# A minibinder against Sulfobacillus DsrE

The target is the sulfur reduction protein DsrE, or possibly one domain of it: MAKLLVLIVSGPNDPAKVKAGLGFSIVSQQSEQVDDVKICFFADGVEVLAPGAIQPFESLIHKVQELGIFTMACQLHAEQKHLDDVIRKEQPTIDLHYVGEDLVKALTEGYQFVSF

The starting binder has 93 residues: SIYIDVVIDRLRGFRSLEGLARLLKLLIEVLEDSDEDNDALIRFLEGMLDAVRSGFGSYESMVERIRWVIDNVDDDDVREKLIDAIEDFLDDN

Predicted structure:
Amino acid sequence: MAKLLVLIVSGPNDPAKVKAGLGFSIVSQQSEQVDDVKICFFADGVEVLAPGAIQPFESLIHKVQELGIFTMACQLHAEQKHLDDVIRKEQPTIDLHYVGEDLVKALTEGYQFVSF
Amino acid sequence: SIYIDVVIDRLRGFRSLEGLARLLKLLIEVLEDSDEDNDALIRFLEGMLDAVRSGFGSYESMVERIRWVIDNVDDDDVREKLIDAIEDFLDDN
């Protein structure tokens, strides 16, 4: 059975890719052929979580939460964009931390990476 | 409420991922034992528990998501049981 790490690297100015990543995560979590799905907002993708940018994606993010899909975001990229405080405050369901070792661990544990 | 703030502040200071995993299991049991339909919140906590056991995430962020679960339970009695479970756990550990 597959284990997926879905990297959302596209920002809110490419909404088709962000929605595709979230939608694929939802479909994959509901598939009997997939054992686990994790989502990581990475690089420009952390901008999706900002106030003023998140609105087109909120229904998909809510579904992700309802399905229990573990979702994280890179604290380093959020800090570089000055978004870390507001994301931490406004998006408590997203695990904001320094994800580098998590991503390396996912590779060593046989997660297949799919980026959007 | 002031009581949830105090209990969550104690949890922030606990700083044991192994302990947090045991706590998440207890919180899932509280929701499972309730008369209310909490399936989405249970799945959310199960995703957290699996992530902690697999070495993903951070302690600080996990505590904030526990706070979110408490804030999003509809039944005040279930909310109180969640808070009590955290406090009892911290008193025992």

Binder helices 3 and 4 and their connecting loop cover a target patch that includes helical Glu66, Leu67 and Asp102, loop residues Phe70 and Thr93, and strand residues Asp36, Lys38 and Asp95. The structures are computer models, and all effects on binding are predicted from them, not measured. Each variant mutates the best design so far and is compared with it.

## Along helix 3

Binder Arg43 hydrogen-bonds to the backbone of target Glu66 and rests against Leu67. Would the Arg43Gln variant be expected to bind more weakly or more strongly? More weakly, most likely. Glutamine only grazes target Glu66, Leu67 and Gly68, probably lacking arginine's reach, so Arg43 stays.

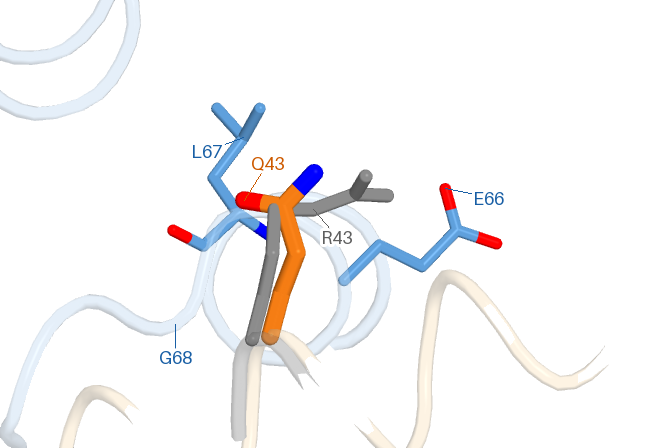
Arg43Gln near target Glu66, Leu67 and Gly68, with the old side chain gray, the new one orange and target residues blue. In every panel, a dashed line is a polar contact in that particular model; the text follows the consensus of the predictions, so the two can differ.

Binder Ser54 just brushes target Lys105 and Glu109. Does Ser54Gly weaken the interaction? No, it is predicted to tighten, and Gly54 is carried forward. The contacts stay equally faint and offer no explanation, though glycine may ease the turn out of the helix.

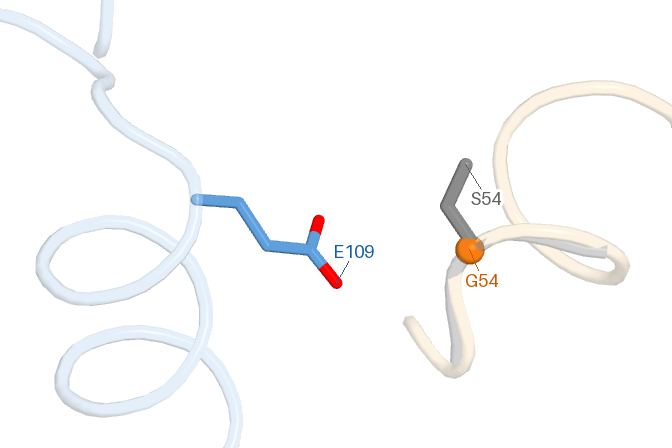
Ser54Gly beside target Glu109.

Binder Ala51 sits against target Phe70. Gain, loss or no change from Ala51Val? A large predicted loss. Valine still meets the ring and binder Gly54 gains a backbone hydrogen bond to target Lys105, but binder Ala40, Arg43 and Ser61 each lose a contact. The branched side chain may wedge the surfaces apart.

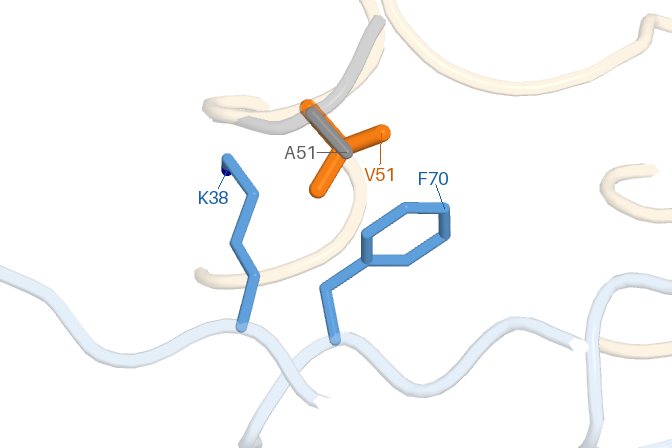
Ala51Val with target Lys38 and Phe70.

## Helix 4, the loop and their neighbors

Binder Arg65 lies against target Pro92, Thr93 and Asp95, forming a salt bridge with the aspartate. Does Arg65Gln damage the interface? No, predicted binding holds, and the best design so far stands. Glutamine keeps the packing on target Thr93 and hydrogen-bonds to Asp95, suggesting that the charge is dispensable.

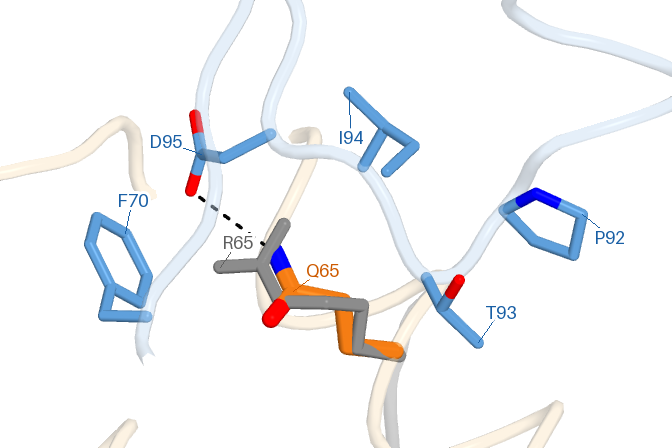
Arg65Gln with target Phe70 and Pro92 through Asp95.

Binder Ile4 has no lasting target contact, and Gly47 skims target Gly68 and Phe70. Binder Phe56 nestles among target Lys38, Asp102, Lys105 and Ala106, while binder Met62 leans on Phe70. Would Ile4Glu + Gly47Ser + Phe56Met + Met62Phe help or hurt? Hurt badly, the model predicts. Binder Ser47 gains a hydrogen bond to the backbone of target Gly68, but Met56 loses target Lys105 and Phe62 hardly reaches Phe70. Looser packing could be responsible, as could Glu4 disturbing the binder's fold.

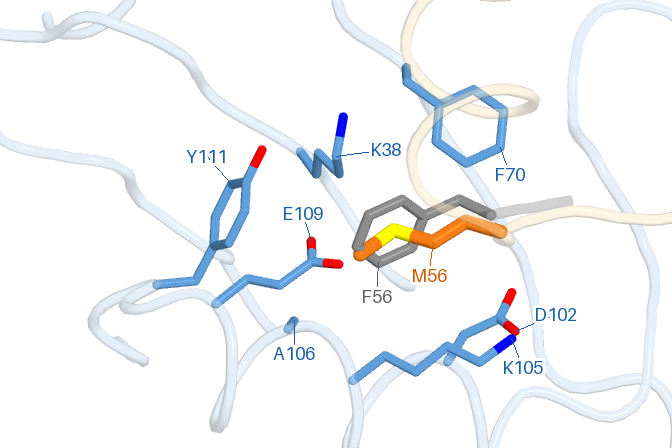
Phe56Met among target Lys38, Phe70, Asp102, Lys105, Ala106, Glu109 and Tyr111.

Alongside the contacts of binder Arg43 and Phe56, binder Phe44 presses on target Thr93, and Ser58 touches target His97 while its backbone hydrogen-bonds to Asp95. Is Arg43Ile + Phe44Tyr + Phe56Ser + Ser58Phe predicted to bind more weakly or more strongly? Far more weakly, by prediction. No reliable bound arrangement emerges. Removing both the arginine and the loop's aromatic ring is a plausible cause, but no mutation is isolated.

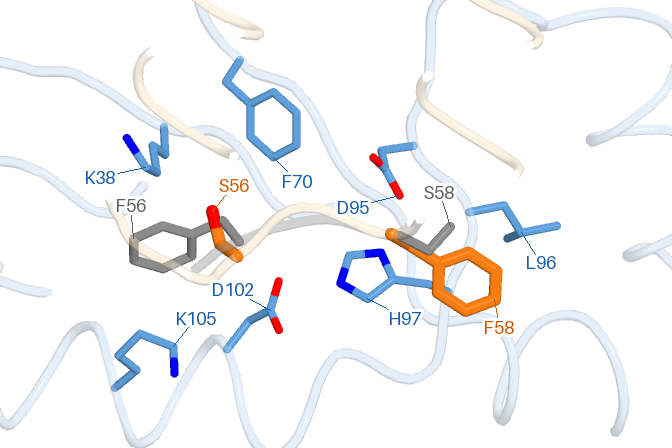
Phe56Ser + Ser58Phe, overlaid on the earlier design's pose, near target Lys38, Phe70, Asp95, His97 and Asp102.

## Facing target Glu66, Gly68 and Asp95

Binder Gly47 makes only glancing contact with target Gly68 and Phe70. Does Gly47Leu weaken the interaction? Yes, the predicted weakening is large. Leucine packs against target Gly68, but the binder shifts, gaining contacts elsewhere while Ala40 and Arg43 lose their grip on target Glu66 and Leu67. There seems to be too little room for it.

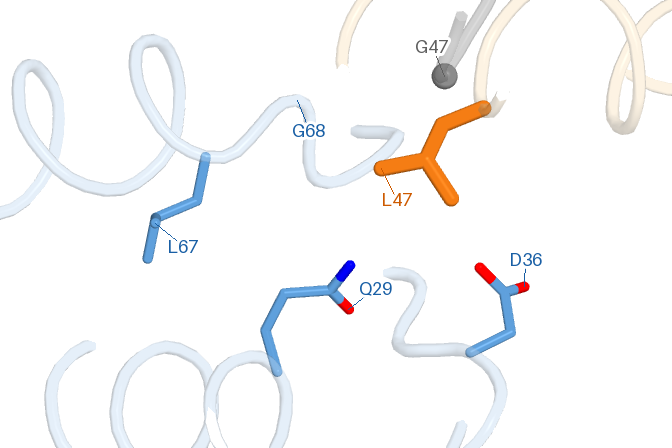
Gly47Leu with target Gln29, Asp36, Leu67 and Gly68.

Binder Ala40 rests on target Glu66. Gain, loss or no change from Ala40Tyr? A large computed loss. Tyrosine keeps that contact, but binder Ser58 loses its backbone hydrogen bond to target Asp95, which bonds to binder Ser61 instead. The ring's bulk may alter how the whole binder sits.

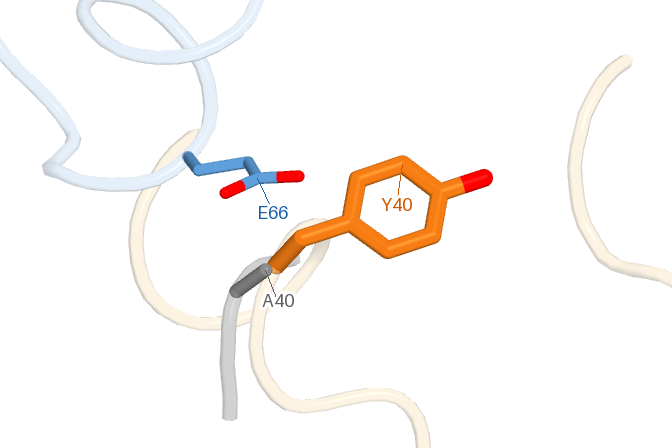
Ala40Tyr against target Glu66.

Binder Ser61 touches target Asp95 and hydrogen-bonds to the backbone of Leu96, while binder Ala40 meets target Glu66. Does Ala40Leu + Ser61Ala damage the interface? Yes, binding is expected to suffer. Both new residues still pack, but the bond to target Leu96 disappears, along with binder Arg43's contact with Leu67 and Ser58's backbone bond to Asp95. The echo of Ala40Tyr suggests crowding at position 40, though either mutation could contribute.

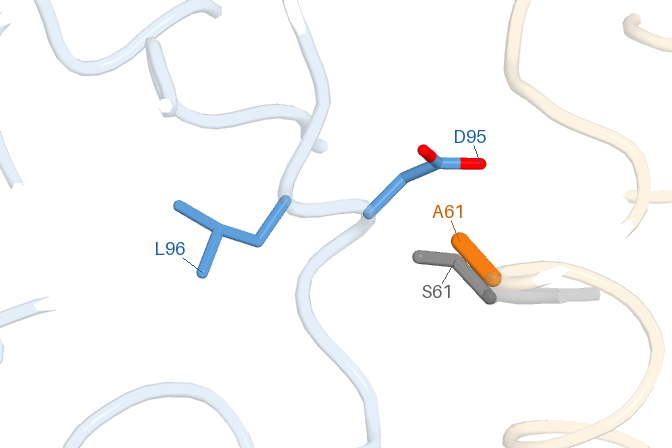
Ser61Ala beside target Asp95 and Leu96.

Binder Ala40 and Ser61 both face acidic target residues, Glu66 and Asp95 respectively. Would Ala40Arg + Ser61Lys help or hurt? Hurt severely, in the prediction. The model finds no convincing placement for the binder. The charges look complementary, but one or both long side chains may not fit.

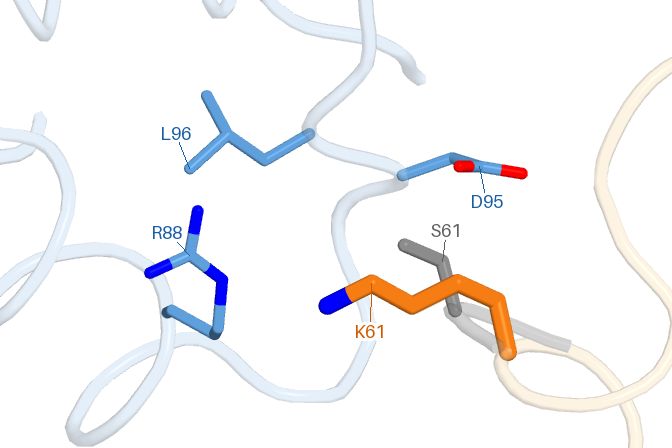
Ser61Lys near target Arg88, Asp95 and Leu96.

## Around target Asp36, Phe70 and Pro92

Binder Asp50 forms a salt bridge with target Lys38 but also lies near the like-charged Asp36, and binder Ser61 contacts target Asp95 and Leu96. Would Asp50Arg + Ser61Gly be expected to bind more weakly or more strongly? More strongly, the model predicts, and both mutations are carried forward. Binder Arg50 makes a salt bridge with target Asp36. Binder Gly61 hardly touches the target, while Ser58 adds a hydrogen bond to target Asp95. Turning repulsion into attraction probably helps, although the two effects cannot be separated.

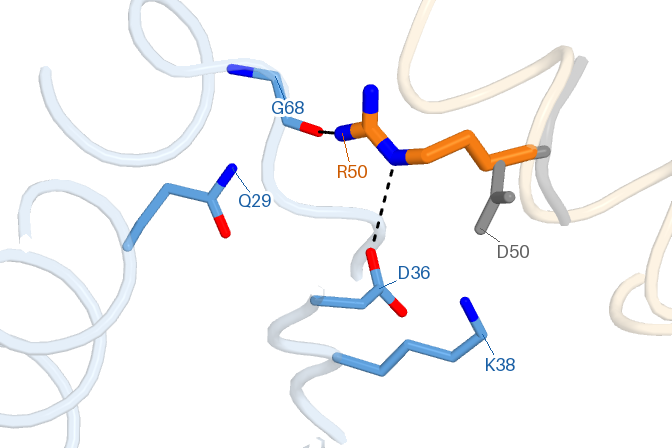
Asp50Arg with target Gln29, Asp36, Lys38 and Gly68.

Binder Met62 lies against target Phe70. Does Met62Tyr weaken the interaction? No, the modelled interaction is essentially unaffected, and methionine stays. Tyrosine covers the same ring, apparently offering an equivalent nonpolar contact.

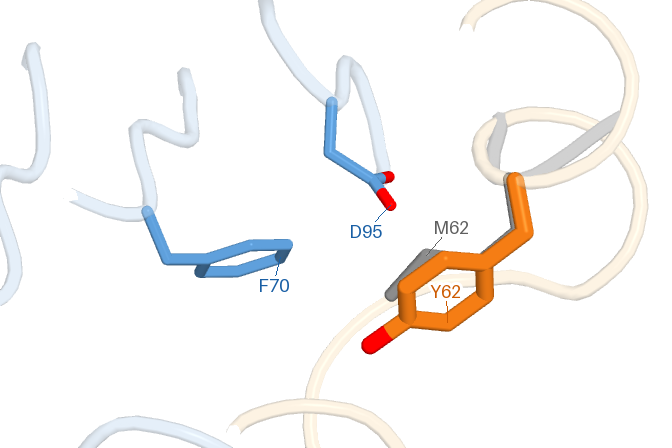
Met62Tyr with target Phe70 and Asp95.

Binder Glu64 grazes target Pro92. Gain, loss or no change from Glu64Asn? No change is predicted, so it is not adopted here. Asparagine is just as peripheral. Binder Arg65 gains packing on target Phe70 and hydrogen bonds to the backbones of Thr71 and Thr93, without evident benefit.

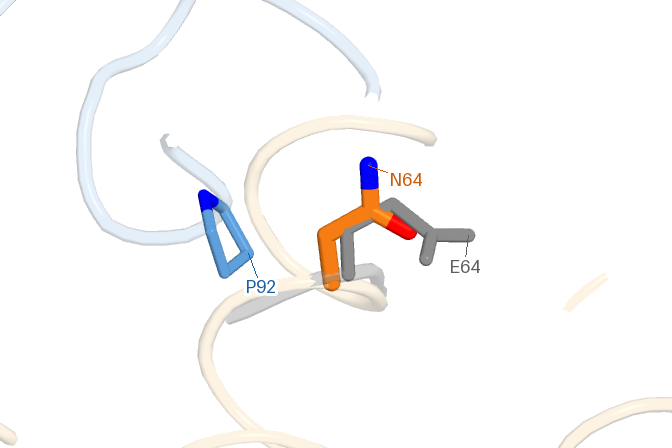
Glu64Asn beside target Pro92.

## The loop and its flanking helices

The backbone of binder Gly57 hydrogen-bonds to target Asp102, while binder Glu64 skims target Pro92. Does Gly57Met + Glu64Met damage the interface? Yes, predicted binding suffers greatly, and no dependable complex emerges. Since position 64 tolerates asparagine, suspicion falls on position 57, where a side chain might crowd the target or strain the loop.

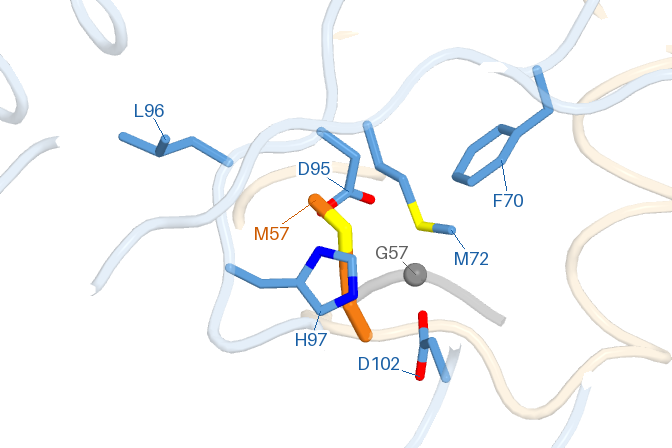
Gly57Met, overlaid on the earlier design's pose, near target Phe70, Met72, Asp95, Leu96, His97 and Asp102.

Binder Phe44 now packs against target Gln65 and Thr93, and binder Gly54 brushes target Lys105 and Glu109. Would Phe44Ser + Gly54Tyr help or hurt? Hurt considerably, by computation. The binder's placement becomes uncertain. Lost packing at position 44, bulk at the helix's end, or both could be responsible.

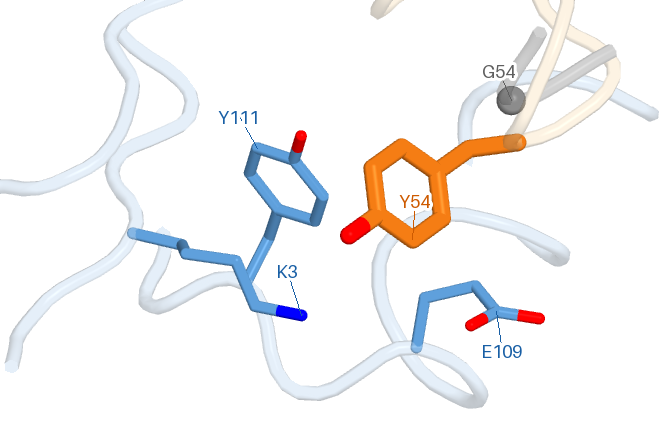
Gly54Tyr near target Lys3, Glu109 and Tyr111.

Binder Phe56 sits among target Lys38, Asp102, Lys105, Ala106 and Tyr111, while binder Ser58 bonds to target Asp95 through backbone and side chain and touches His97. Is Phe56Tyr + Ser58Val predicted to bind more weakly or more strongly? Probably neither; the prediction is roughly equal, and the pair is left out. Tyrosine loses target Tyr111 but hydrogen-bonds to Glu109 and the backbone of Ala106. Valine keeps the backbone bond and the packing but has no hydroxyl, so gains and losses may cancel.

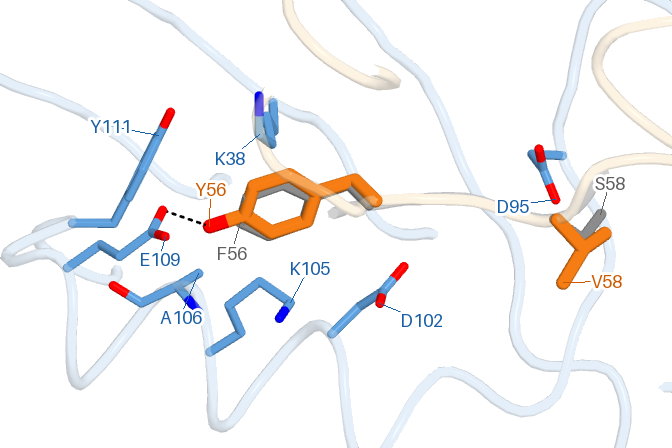
Phe56Tyr + Ser58Val with target Lys38, Asp95, Asp102, Lys105, Ala106, Glu109 and Tyr111.

Binder Ile2 and Leu17 make no lasting target contact, Glu64 grazes target Pro92, and Arg65 packs on target Thr93 and forms a salt bridge with Asp95. Does Ile2Pro + Leu17Met + Glu64Asn + Arg65Gln weaken the interaction? No, it is predicted to tighten, and all four are kept. Binder Gln65 packs on target Thr93 and hydrogen-bonds to its backbone, Asn64 skims target Arg88 and Pro92, and Pro2 and Met17 remain outside the interface. Glu64Asn and Arg65Gln each made little difference alone, so the gain may reflect their combination or the distant mutations; the contacts do not settle it.

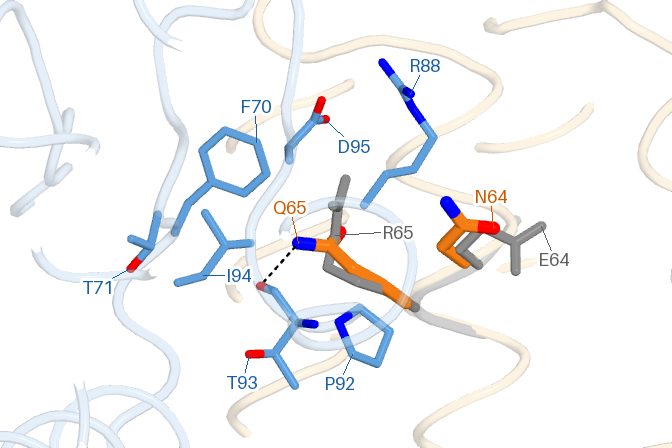
Arg65Gln + Glu64Asn with target Phe70, Thr71, Arg88 and Pro92 through Asp95.

## What this target wants

The best design overall carries Ile2Pro + Leu17Met + Asp50Arg + Ser54Gly + Ser61Gly + Glu64Asn + Arg65Gln and is predicted to bind far better than the starting binder.

Its sequence is: SPYIDVVIDRLRGFRSMEGLARLLKLLIEVLEDSDEDNDALIRFLEGMLRAVRGGFGSYEGMVNQIRWVIDNVDDDDVREKLIDAIEDFLDDN

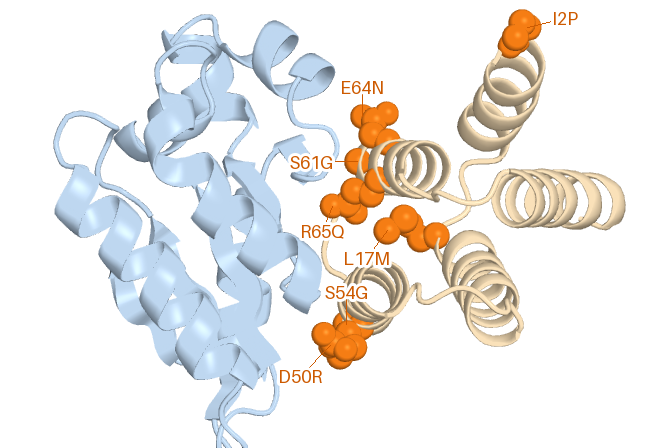
The final complex, with the target pale blue, the binder pale orange and side chains that differ from the start as orange spheres.

The predictions favor a close fit along binder helix 3: alanine at 40 against target Glu66, glycine at 47 near Gly68, alanine at 51 against Phe70, and glycine at 54. Arginine at 43 reaches the backbone of target Glu66. Arginine at 50 pairs with target Asp36, though its benefit appears only alongside glycine at 61.

In the binder's loop, the models favor an aromatic ring at 56 between target Lys38 and Ala106, with the backbones of Gly57 and Ser58 bonded to target Asp102 and Asp95. Binder Phe44 and Trp68, the latter never varied, cover target Thr93. Methionine or tyrosine at 62 suits target Phe70, and position 65 accepts glutamine or arginine.

Above all, the predictions argue against adding bulk at binder positions 40, 47 and 51 or shortening Arg43. With less certainty, since these mutations came in groups, they discourage removing the rings at 44 and 56 or placing large side chains at 54, 57 and 61.